# Nanobody changes at the surface of a Bacillota nucleoside kinase

Target, a nucleoside kinase from Bacillota: MTPTRKQQLFLISGASCVGKSTLCEELFHRETAYIVLESDLIWREVYDTPEDNYRAFRQVWMRICSNVSQIGLPVVLCGCAIPEQFEALPERALFTETHYLAAVCNDAEMRRRICEGRGVTDEKWIRSSLDFNRWLRENAGQTTPKITLLDTTSLTPQQAAVLADRWITERLKP

Starting nanobody (numbered sequentially, without an antibody scheme): QVQLVESGGGLVQAGGSLRLSCAASGSISIRYRSGWYRQAPGKQRELVAAIFPPGIIIYADSVKGRFTLSRDNAKNTVYLQMNSLKPEDTAVYYCNVISDGDYWGQGTQVTVSS

Computed backbone of the complex, before any changes:
């Protein structure tokens, strides 16, 4: 079913420990013209769909976001989405527009944040996070729609939230 | 001793297909970070495909649309379906699983002839 009015979904992603969760918390606590949801809320113990590479997980979240948007506010979903996996789903038709932002940072800062977040140097998770972070930096301009990159290397979580909020509100205009 | 067993490599003509398999020891969970890397002679190892739970699956730009990463939890096995193979895909392919540890396969050779 194709919506007859503007229904926008904003998706914020990023590698583990780049500050995405903190950014999303900052957005959640702001007085905003949109609703912030975190995809990890139901992950693992509640609803985990690894058998289909999380296709059902993504579909459920798109339907939740569409239902929540009925109150007349746009929805910001944090986590679980880049264009390749999201745009091809049948549930994409529930929205007139999808907008993608990803938090990224340089490799040195990412190492520092992972060490702080875990309390120890854990090389396997550093490498994993670097792989995704690098993919975002290298590929965001080639996705359809493109992913807007927010470089958080020199930003506090509060500063990152201000920039993300501006990115969202600039796209809310009629 | 051997924690990930890779299979399915070999020689194939350009345009052909191969399916790589990576069977993990039952004690190793493939549910978290799973993926494939490759290394051509004289080049650095590069990411081919990886899943970052929940919901993120990425592919290197050079393989997007041709390769598909999948998993079978019942068999504790990670797969890479490789279609429309090109000579540039020639490399040693490594399975990687991250859970309680960082597990790597020994590598399987894929050679694509023109």
């Amino acid at each position: 079913m194709t919506p007859t009015r503007k229904q926008q979904l904003f998706l914020i992603s990023g590698a583990s420990c780049v500050g995405k969760s903190t950014l999303c918390e900052e957005l959640f606590h702001r007085e905003t013209a949109y609703i912030v949801l975190e995809s990890d809320l139901i992950w693992r113990e509640v609803y985990d769909t690894p058998e289909d590479n999380y296709r059902a997980f993504r579909q459920v979240w798109m339907r939740i976001c569409s239902n929540v948007s009925q109150i007349g506010l746009p929805v910001v979903l944090c986590g679980c989405a880049i264009p390749e996996q999201f745009e091809a789903l049948p549930e994409r038709a529930l929205f007139t527009e999808t907008h993608y932002l990803a938090a990224v940072c340089n490799d040195a800062e990412m190492r520092r944040r992972i060490c702080e977040g875990r309390g120890v140097t854990d090389e396997k998770w550093i490498r994993s996070s670097l792989d995704f972070n690098r993919w975002l930096r290298e590929n965001a301009g080639q996705t359809t729609p493109k992913i807007t990159l927010l470089d958080t290397t020199s930003l506090t979580p509060q500063q990152a939230a201000v920039l993300a909020d501006r990115w969202i509100t600039e796209r809310l205009k009629p | 001793q051997v924690q990930l067993v890779e299979s399915g490599g070999g020689l194939v003509q350009a345009g052909g297909s191969l399916r790589l398999s990576c069977a993990a020891s039952g004690s190793i969970s493939i549910r978290y970070r799973s993926g494939w890397y490759r290394q051509a002679p004289g080049k650095q190892r590069e990411l081919v495909a990886a899943i970052f739970p929940p919901g993120i699956i990425i592919y290197a730009d050079s393989v997007k649309g041709r390769f598909t990463l999948s998993r079978d939890n019942a068999k504790n096995t990670v797969y890479l379906q490789m279609n429309s193979l090109k000579p540039e895909d020639t490399a040693v392919y490594y399975c990687n699983v991250i859970s309680d540890g960082d597990y790597w396969g020994q590598g399987t050779q894929v050679t694509v002839s023109s």

All structures and outcomes here come from computer prediction, not from laboratory measurement.

## CDR2 and CDR3 contacts

Round 1 makes the CDR2 change I58V, and predicted affinity rises. Valine keeps the isoleucine's contacts with target F132 and W135, while binder F52 now meets target D131 and binder D61 reaches target Q142. Binder R31 loses its salt bridge to target D48. The smaller side chain may let the loop settle better against the aromatic pair, and V58 enters the running best.

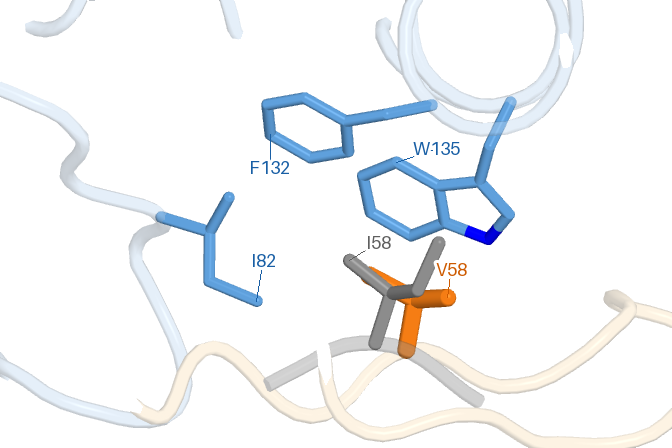
I58V beside target I82, F132 and W135, with the old side chain in gray, the new one in orange and target residues in blue. Throughout, dashed lines are the polar contacts of just the one model drawn; only those that persist from model to model count as bonds in the text.

Round 2 combines I57K in CDR2 with D102P in CDR3, giving a far poorer predicted binder with no reliable placement on the target. In the running best, I57 touches target N53 and hydrogen-bonds through its backbone to Q85, while binder D102 forms a salt bridge with target R127. Proline cannot supply that charge, although either change could be responsible.

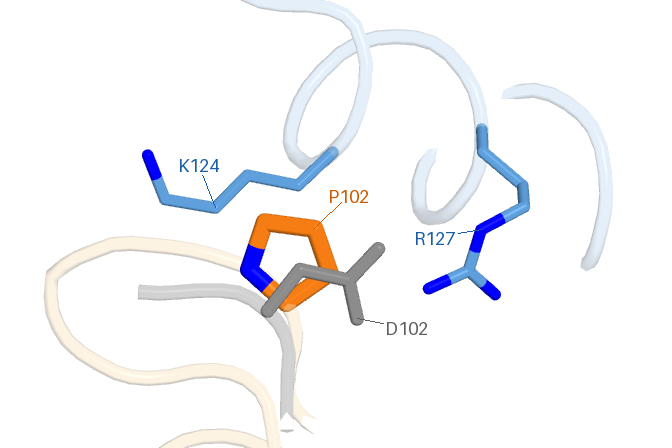
D102P near target K124 and R127, with the variant laid onto the earlier design's pose.

In round 3, G55P in CDR2 makes the modelled interaction much weaker. Proline rests against target Y54 and F57 but lacks the glycine's backbone hydrogen bond to target Q85, and binder R71 loses its bond to target N53. The loop probably needs a backbone shape that the rigid ring does not allow.

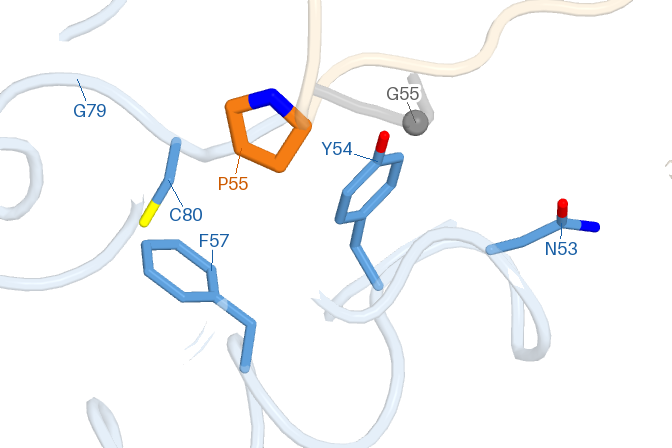
G55P among target N53, Y54, F57, G79 and C80.

Round 4 changes CDR2 with F52I, I56M and I57T, for a large predicted loss. The variant has no dependable bound structure. The original F52 lies against target D131 and F132, and binder I56 against target C80, I82 and F132. Disturbing both neighbors of F132 may be costly, but the three changes cannot be separated.

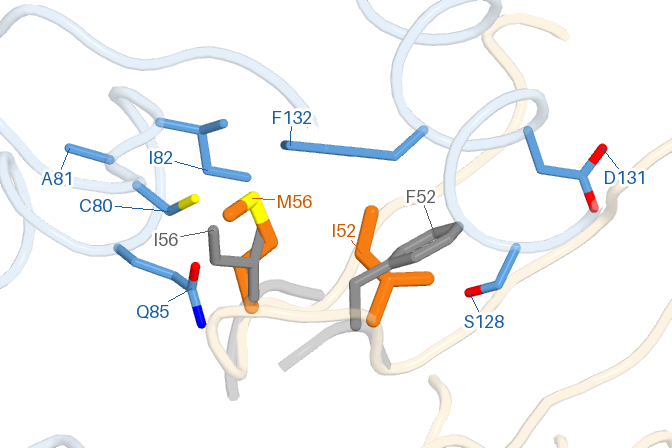
I56M and F52I near target C80, I82, D131 and F132, with the variant laid onto the earlier design's pose.

With V58F in CDR2 and D100G in CDR3, round 5 sees predicted affinity fall sharply, and the binding position becomes uncertain. D100 only grazes target K124, whereas V58 sits against target F132 and W135. Crowding by phenylalanine would fit round 1, though an effect of the glycine remains possible.

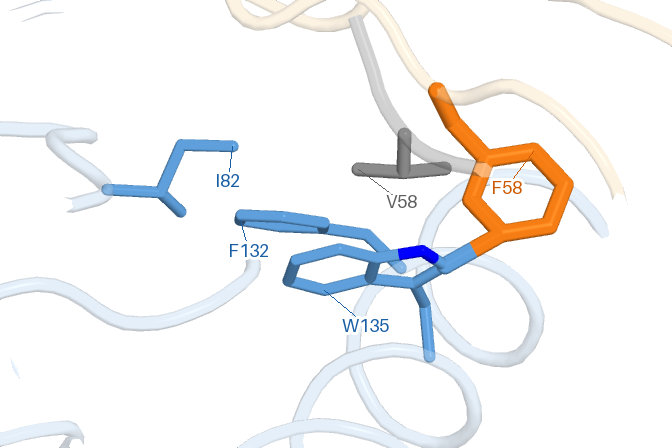
V58F beside target I82, F132 and W135.

Round 6 tests I98A in CDR3 and yields a much poorer predicted binder, again without a trustworthy complex. Isoleucine lies against target K124, whose long side chain offers a nonpolar surface. Alanine may be too short to reach it or to support the surrounding binder residues.

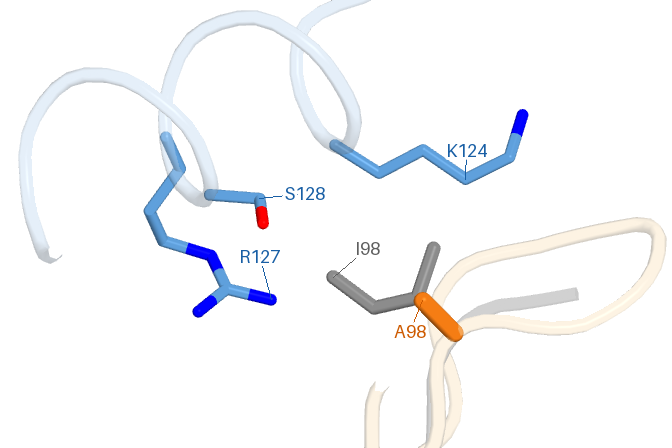
I98A near target K124, R127 and S128, with the variant laid onto the earlier design's pose.

In round 7, I56L in CDR2 weakens the modelled interaction. Leucine keeps contact with target C80 and F132 but trades I82 for Q85. Since the two side chains are similar in size and hydrophobicity, the likely cause is their different branching. The running best still carries only I58V.

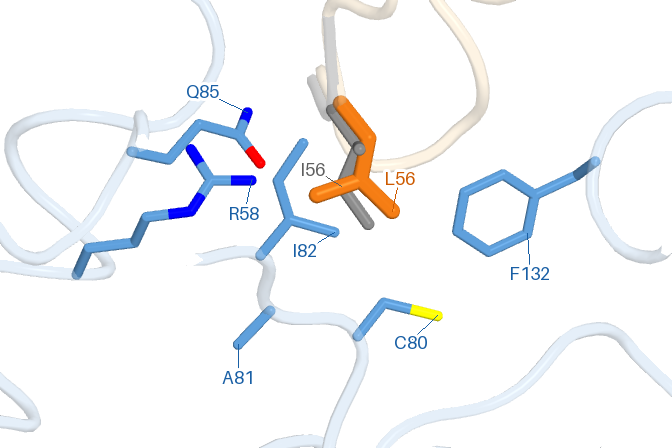
I56L among target C80, I82, Q85 and F132.

## Around target W43, C80 and W125

Round 8 pairs Y32E in CDR1 with P54M in CDR2, and the result is a better predicted binder. Glutamate lies against target W125, where tyrosine has no steady target contact. Methionine keeps the proline's contact with target Y54, gives up C80, reaches W43 and F57, and gains a backbone hydrogen bond to R58. A flexible nonpolar chain plausibly suits this aromatic cluster, but either change may drive the gain. Both are carried forward.

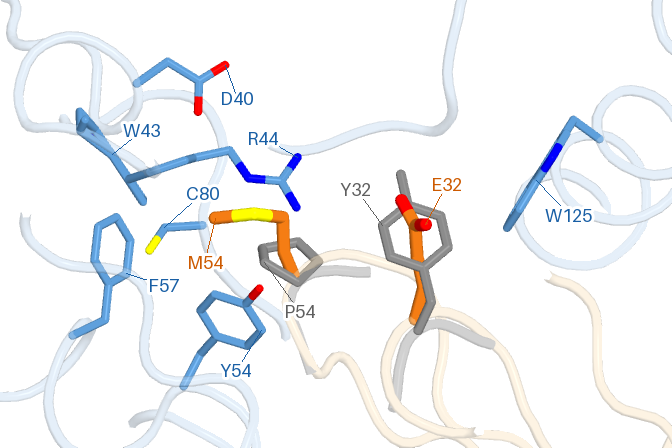
P54M and Y32E with target W43, Y54, F57, C80 and W125.

Round 9 introduces I56Q and I57E in CDR2 and D100S in CDR3, and the modelled interaction gets stronger. Glutamine touches target C80, I82 and F132, where isoleucine touches I82, Q85 and F132. E57 replaces glancing contacts with a backbone hydrogen bond to target Q85, while S100, like the aspartate, only brushes target K124.

Binder V58 also reaches target I82 and binder D61 bonds to target N139, although binder M54 loses target Y54 and R58. The gain may reflect a reseating of CDR2 as a whole. All three changes join the running best.

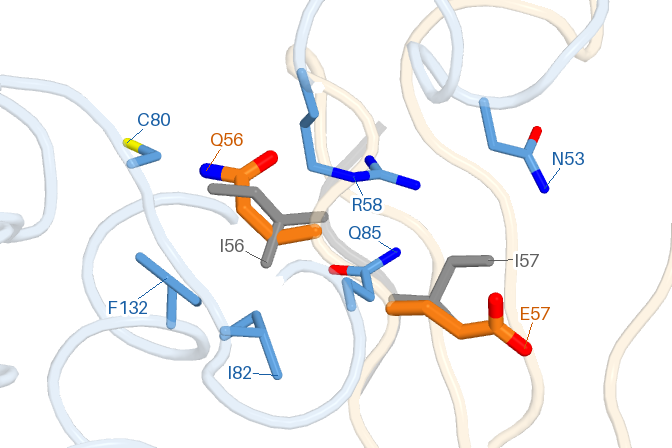
I56Q and I57E among target N53, C80, I82, Q85 and F132.

## The target helix around R127

Round 10 makes I98K in CDR3, a large predicted loss. Isoleucine contacts target K124 and W125, but lysine lies against R127 and D131 instead, and binder R33 loses target W125. A positive charge is probably unwelcome near K124 and R127. Together with round 6, this suggests that position 98 needs a sizeable nonpolar side chain.

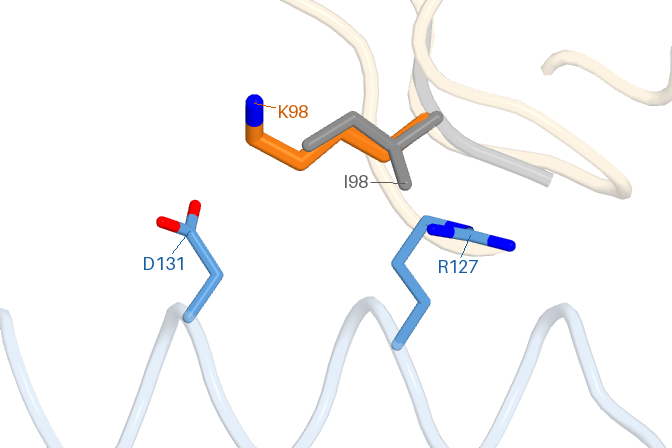
I98K beside target R127 and D131, with the old binder laid onto the new pose.

In round 11, R31I and E32R in CDR1 accompany F52Y in CDR2, and predicted affinity drops steeply, leaving no credible docking arrangement. Isoleucine cannot replace the R31 salt bridge to target E51, and arginine reverses the charge beside target W125. Tyrosine adds a hydroxyl to a ring that sits against target S128, D131 and F132. Any of these could contribute.

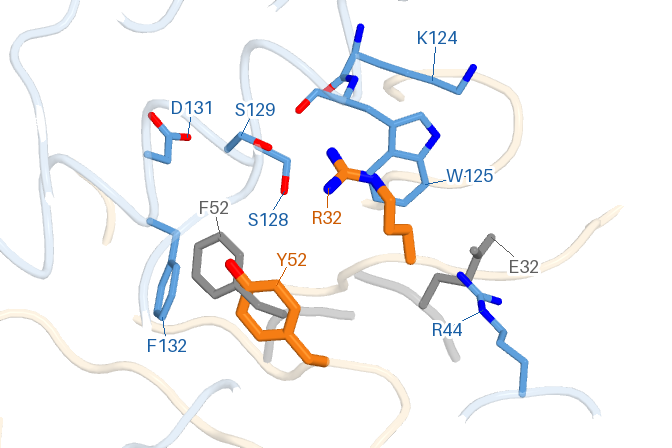
E32R and F52Y near target W125, S128, D131 and F132, with the variant laid onto the earlier design's pose.

Round 12 combines Y59I in CDR2 with N96I in CDR3, producing a far poorer predicted binder whose placement is unresolved. Y59 bonds to target W135 through its backbone, which isoleucine could in principle still do. N96 hydrogen-bonds to target R127, and a nonpolar side chain offers no equivalent. That is a plausible cause, though it is not isolated.

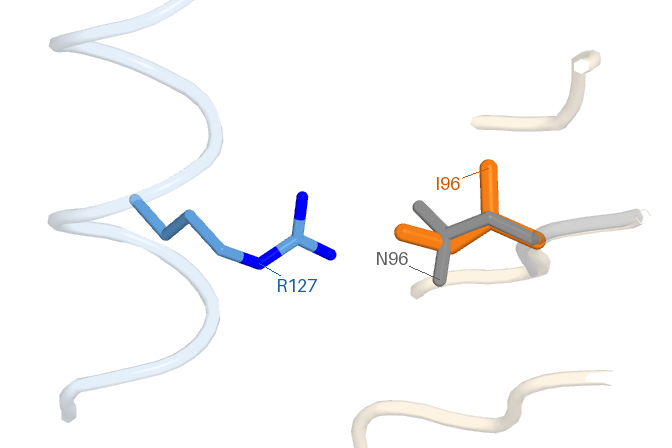
N96I near target R127, with the variant laid onto the earlier design's pose.

Round 13 brings R33M in CDR1 together with G55T and Q56F in CDR2, and the modelled interaction gets much weaker. Methionine retains target W125 but loses the arginine's hydrogen bond to S128 and salt bridge to D131. T55 exchanges the backbone bond to target Q85 for one to R58, and F56 extends to target S13, G79 and A81 while leaving I82. The new contacts apparently do not repay the lost ones.

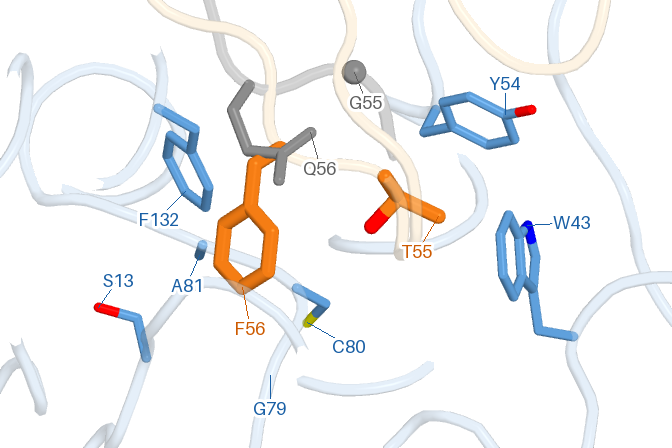
Q56F and G55T among target S13, Y54, G79, C80, A81 and F132.

In round 14, D102Y in CDR3 lowers predicted affinity. Tyrosine touches target K124 and R127 but cannot form the aspartate's salt bridge to R127, and binder Y37 and N96 also lose their hydrogen bonds to that arginine. The acid may hold R127 in position for these other partners.

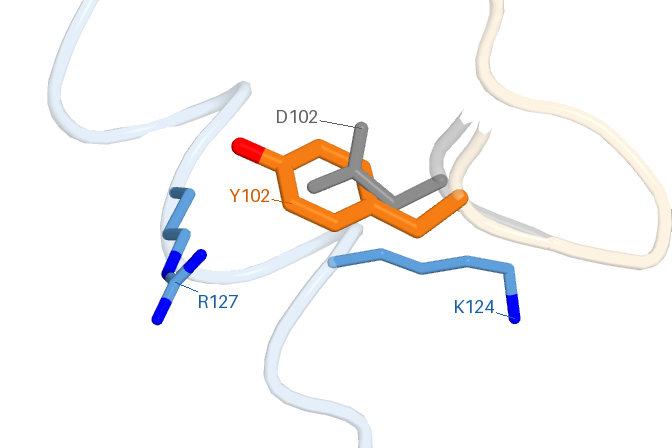
D102Y beside target K124 and R127.

## CDR2 and the neighboring CDR1

Round 15 tests P53V in CDR2, and predicted affinity is essentially unchanged. Proline rests on target W125, whereas valine only skims W43, R44, Y54 and W125. The proline ring therefore seems dispensable here, but the running best keeps it.

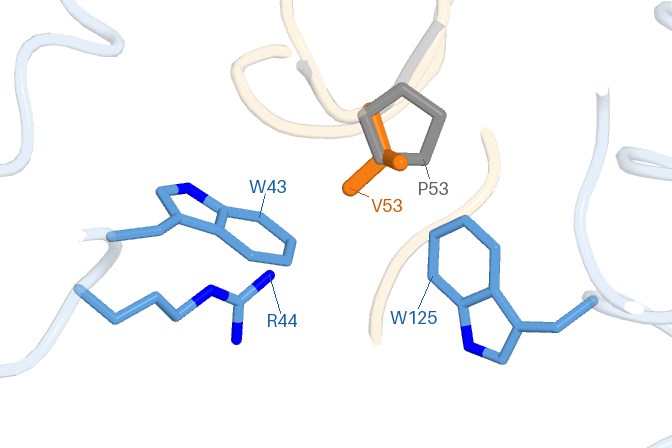
P53V near target W43, R44 and W125.

Round 16 applies E32I in CDR1 with Q56L and V58I in CDR2, for a large predicted loss. I32 still touches target W125, but L56 and I58 both lose target I82. The backbone bonds from binder E57 to target Q85 and binder D61 to target N139 also disappear. The result agrees with rounds 1 and 7, which disfavor I58 and L56 individually, and leaves the role of I32 open.

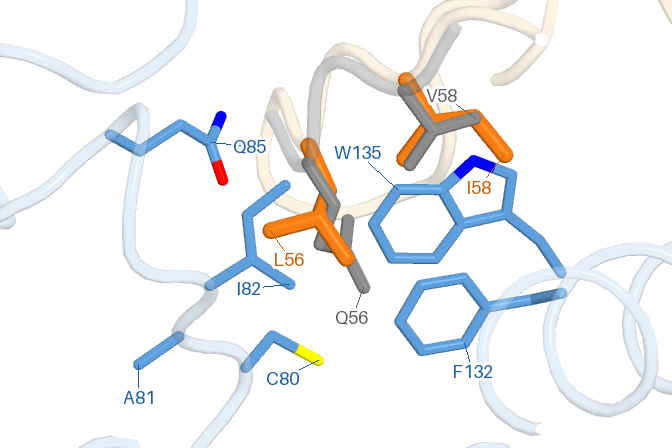
Q56L and V58I among target C80, I82, Q85, F132 and W135.

With R33H in CDR1 and F52G in CDR2, round 17 gives a much poorer predicted binder that cannot be placed with confidence. Both original residues contact target S128 and D131. Histidine is shorter than arginine and mostly neutral, and glycine removes the ring beside target F132, so the pair probably strips this helix of support.

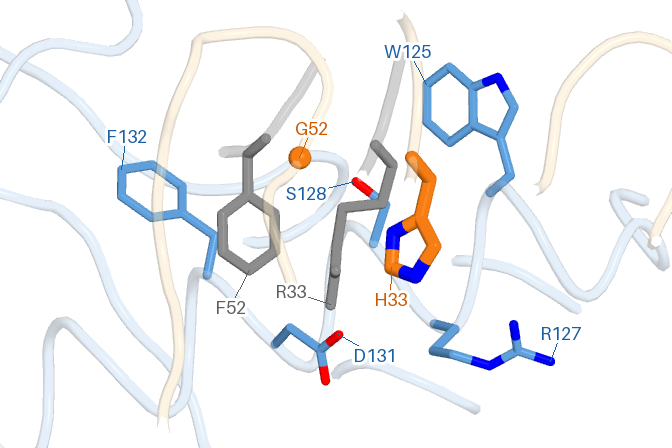
R33H and F52G near target W125, S128, D131 and F132.

Round 18 makes F52V and G55T in CDR2, and predicted affinity falls a long way, with no well-defined complex. Valine has less surface than phenylalanine to cover target S128, D131 and F132. Threonine may distort the backbone that bonds to target Q85, as in round 13. Their separate effects are unknown.

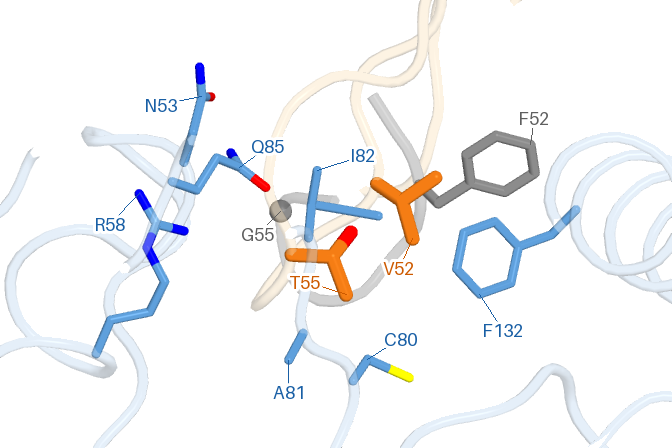
F52V and G55T near target C80, Q85 and F132, with the variant laid onto the earlier design's pose.

## What the predictions favor

The best design overall comes from round 9 and carries Y32E, P54M, I56Q, I57E, I58V and D100S. It is a far better predicted binder than the start, with a confidently modelled interface.

Final sequence: QVQLVESGGGLVQAGGSLRLSCAASGSISIRERSGWYRQAPGKQRELVAAIFPMGQEVYADSVKGRFTLSRDNAKNTVYLQMNSLKPEDTAVYYCNVISSGDYWGQGTQVTVSS

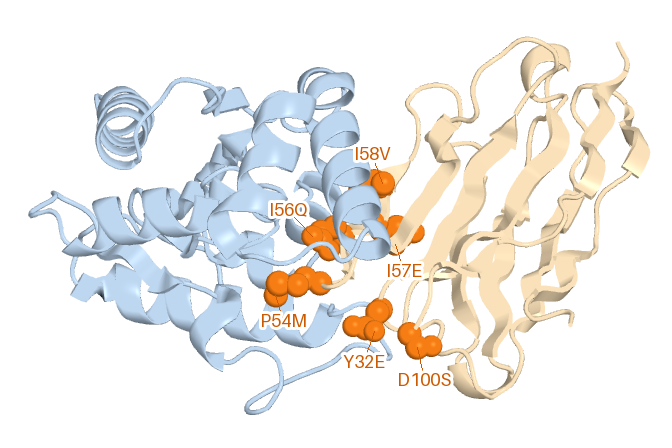
The whole final complex, with the target in pale blue, the binder in pale orange and side chains that differ from the start as orange spheres.

Along the target helix from K124 to F132, the predictions favor complementary charges beside nonpolar contact. Binder D102 supplies an acid for target R127, supported by polar binder residues Y37 and N96. Binder R33 supplies a base for target D131, and binder I98 a sizeable hydrophobic group for target K124 and W125. Every variant replacing binder R33 or F52 is a much poorer predicted binder, which argues for keeping the arginine and the aromatic ring, though neither is changed alone.

In CDR2, shape appears to matter more than added hydrophobicity. The predictions favor a small valine at 58 against target I82, F132 and W135, and glycine at 55 beside target Q85. M54 against target W43 and F57, Q56 against target C80, I82 and F132, and binder E32, E57 and S100 are supported only as parts of combined changes. Binder position 53 tolerates proline or valine.

The clearest things to avoid in the binder are proline at 55, leucine at 56, alanine or lysine at 98, and trading the acid at 102 for tyrosine.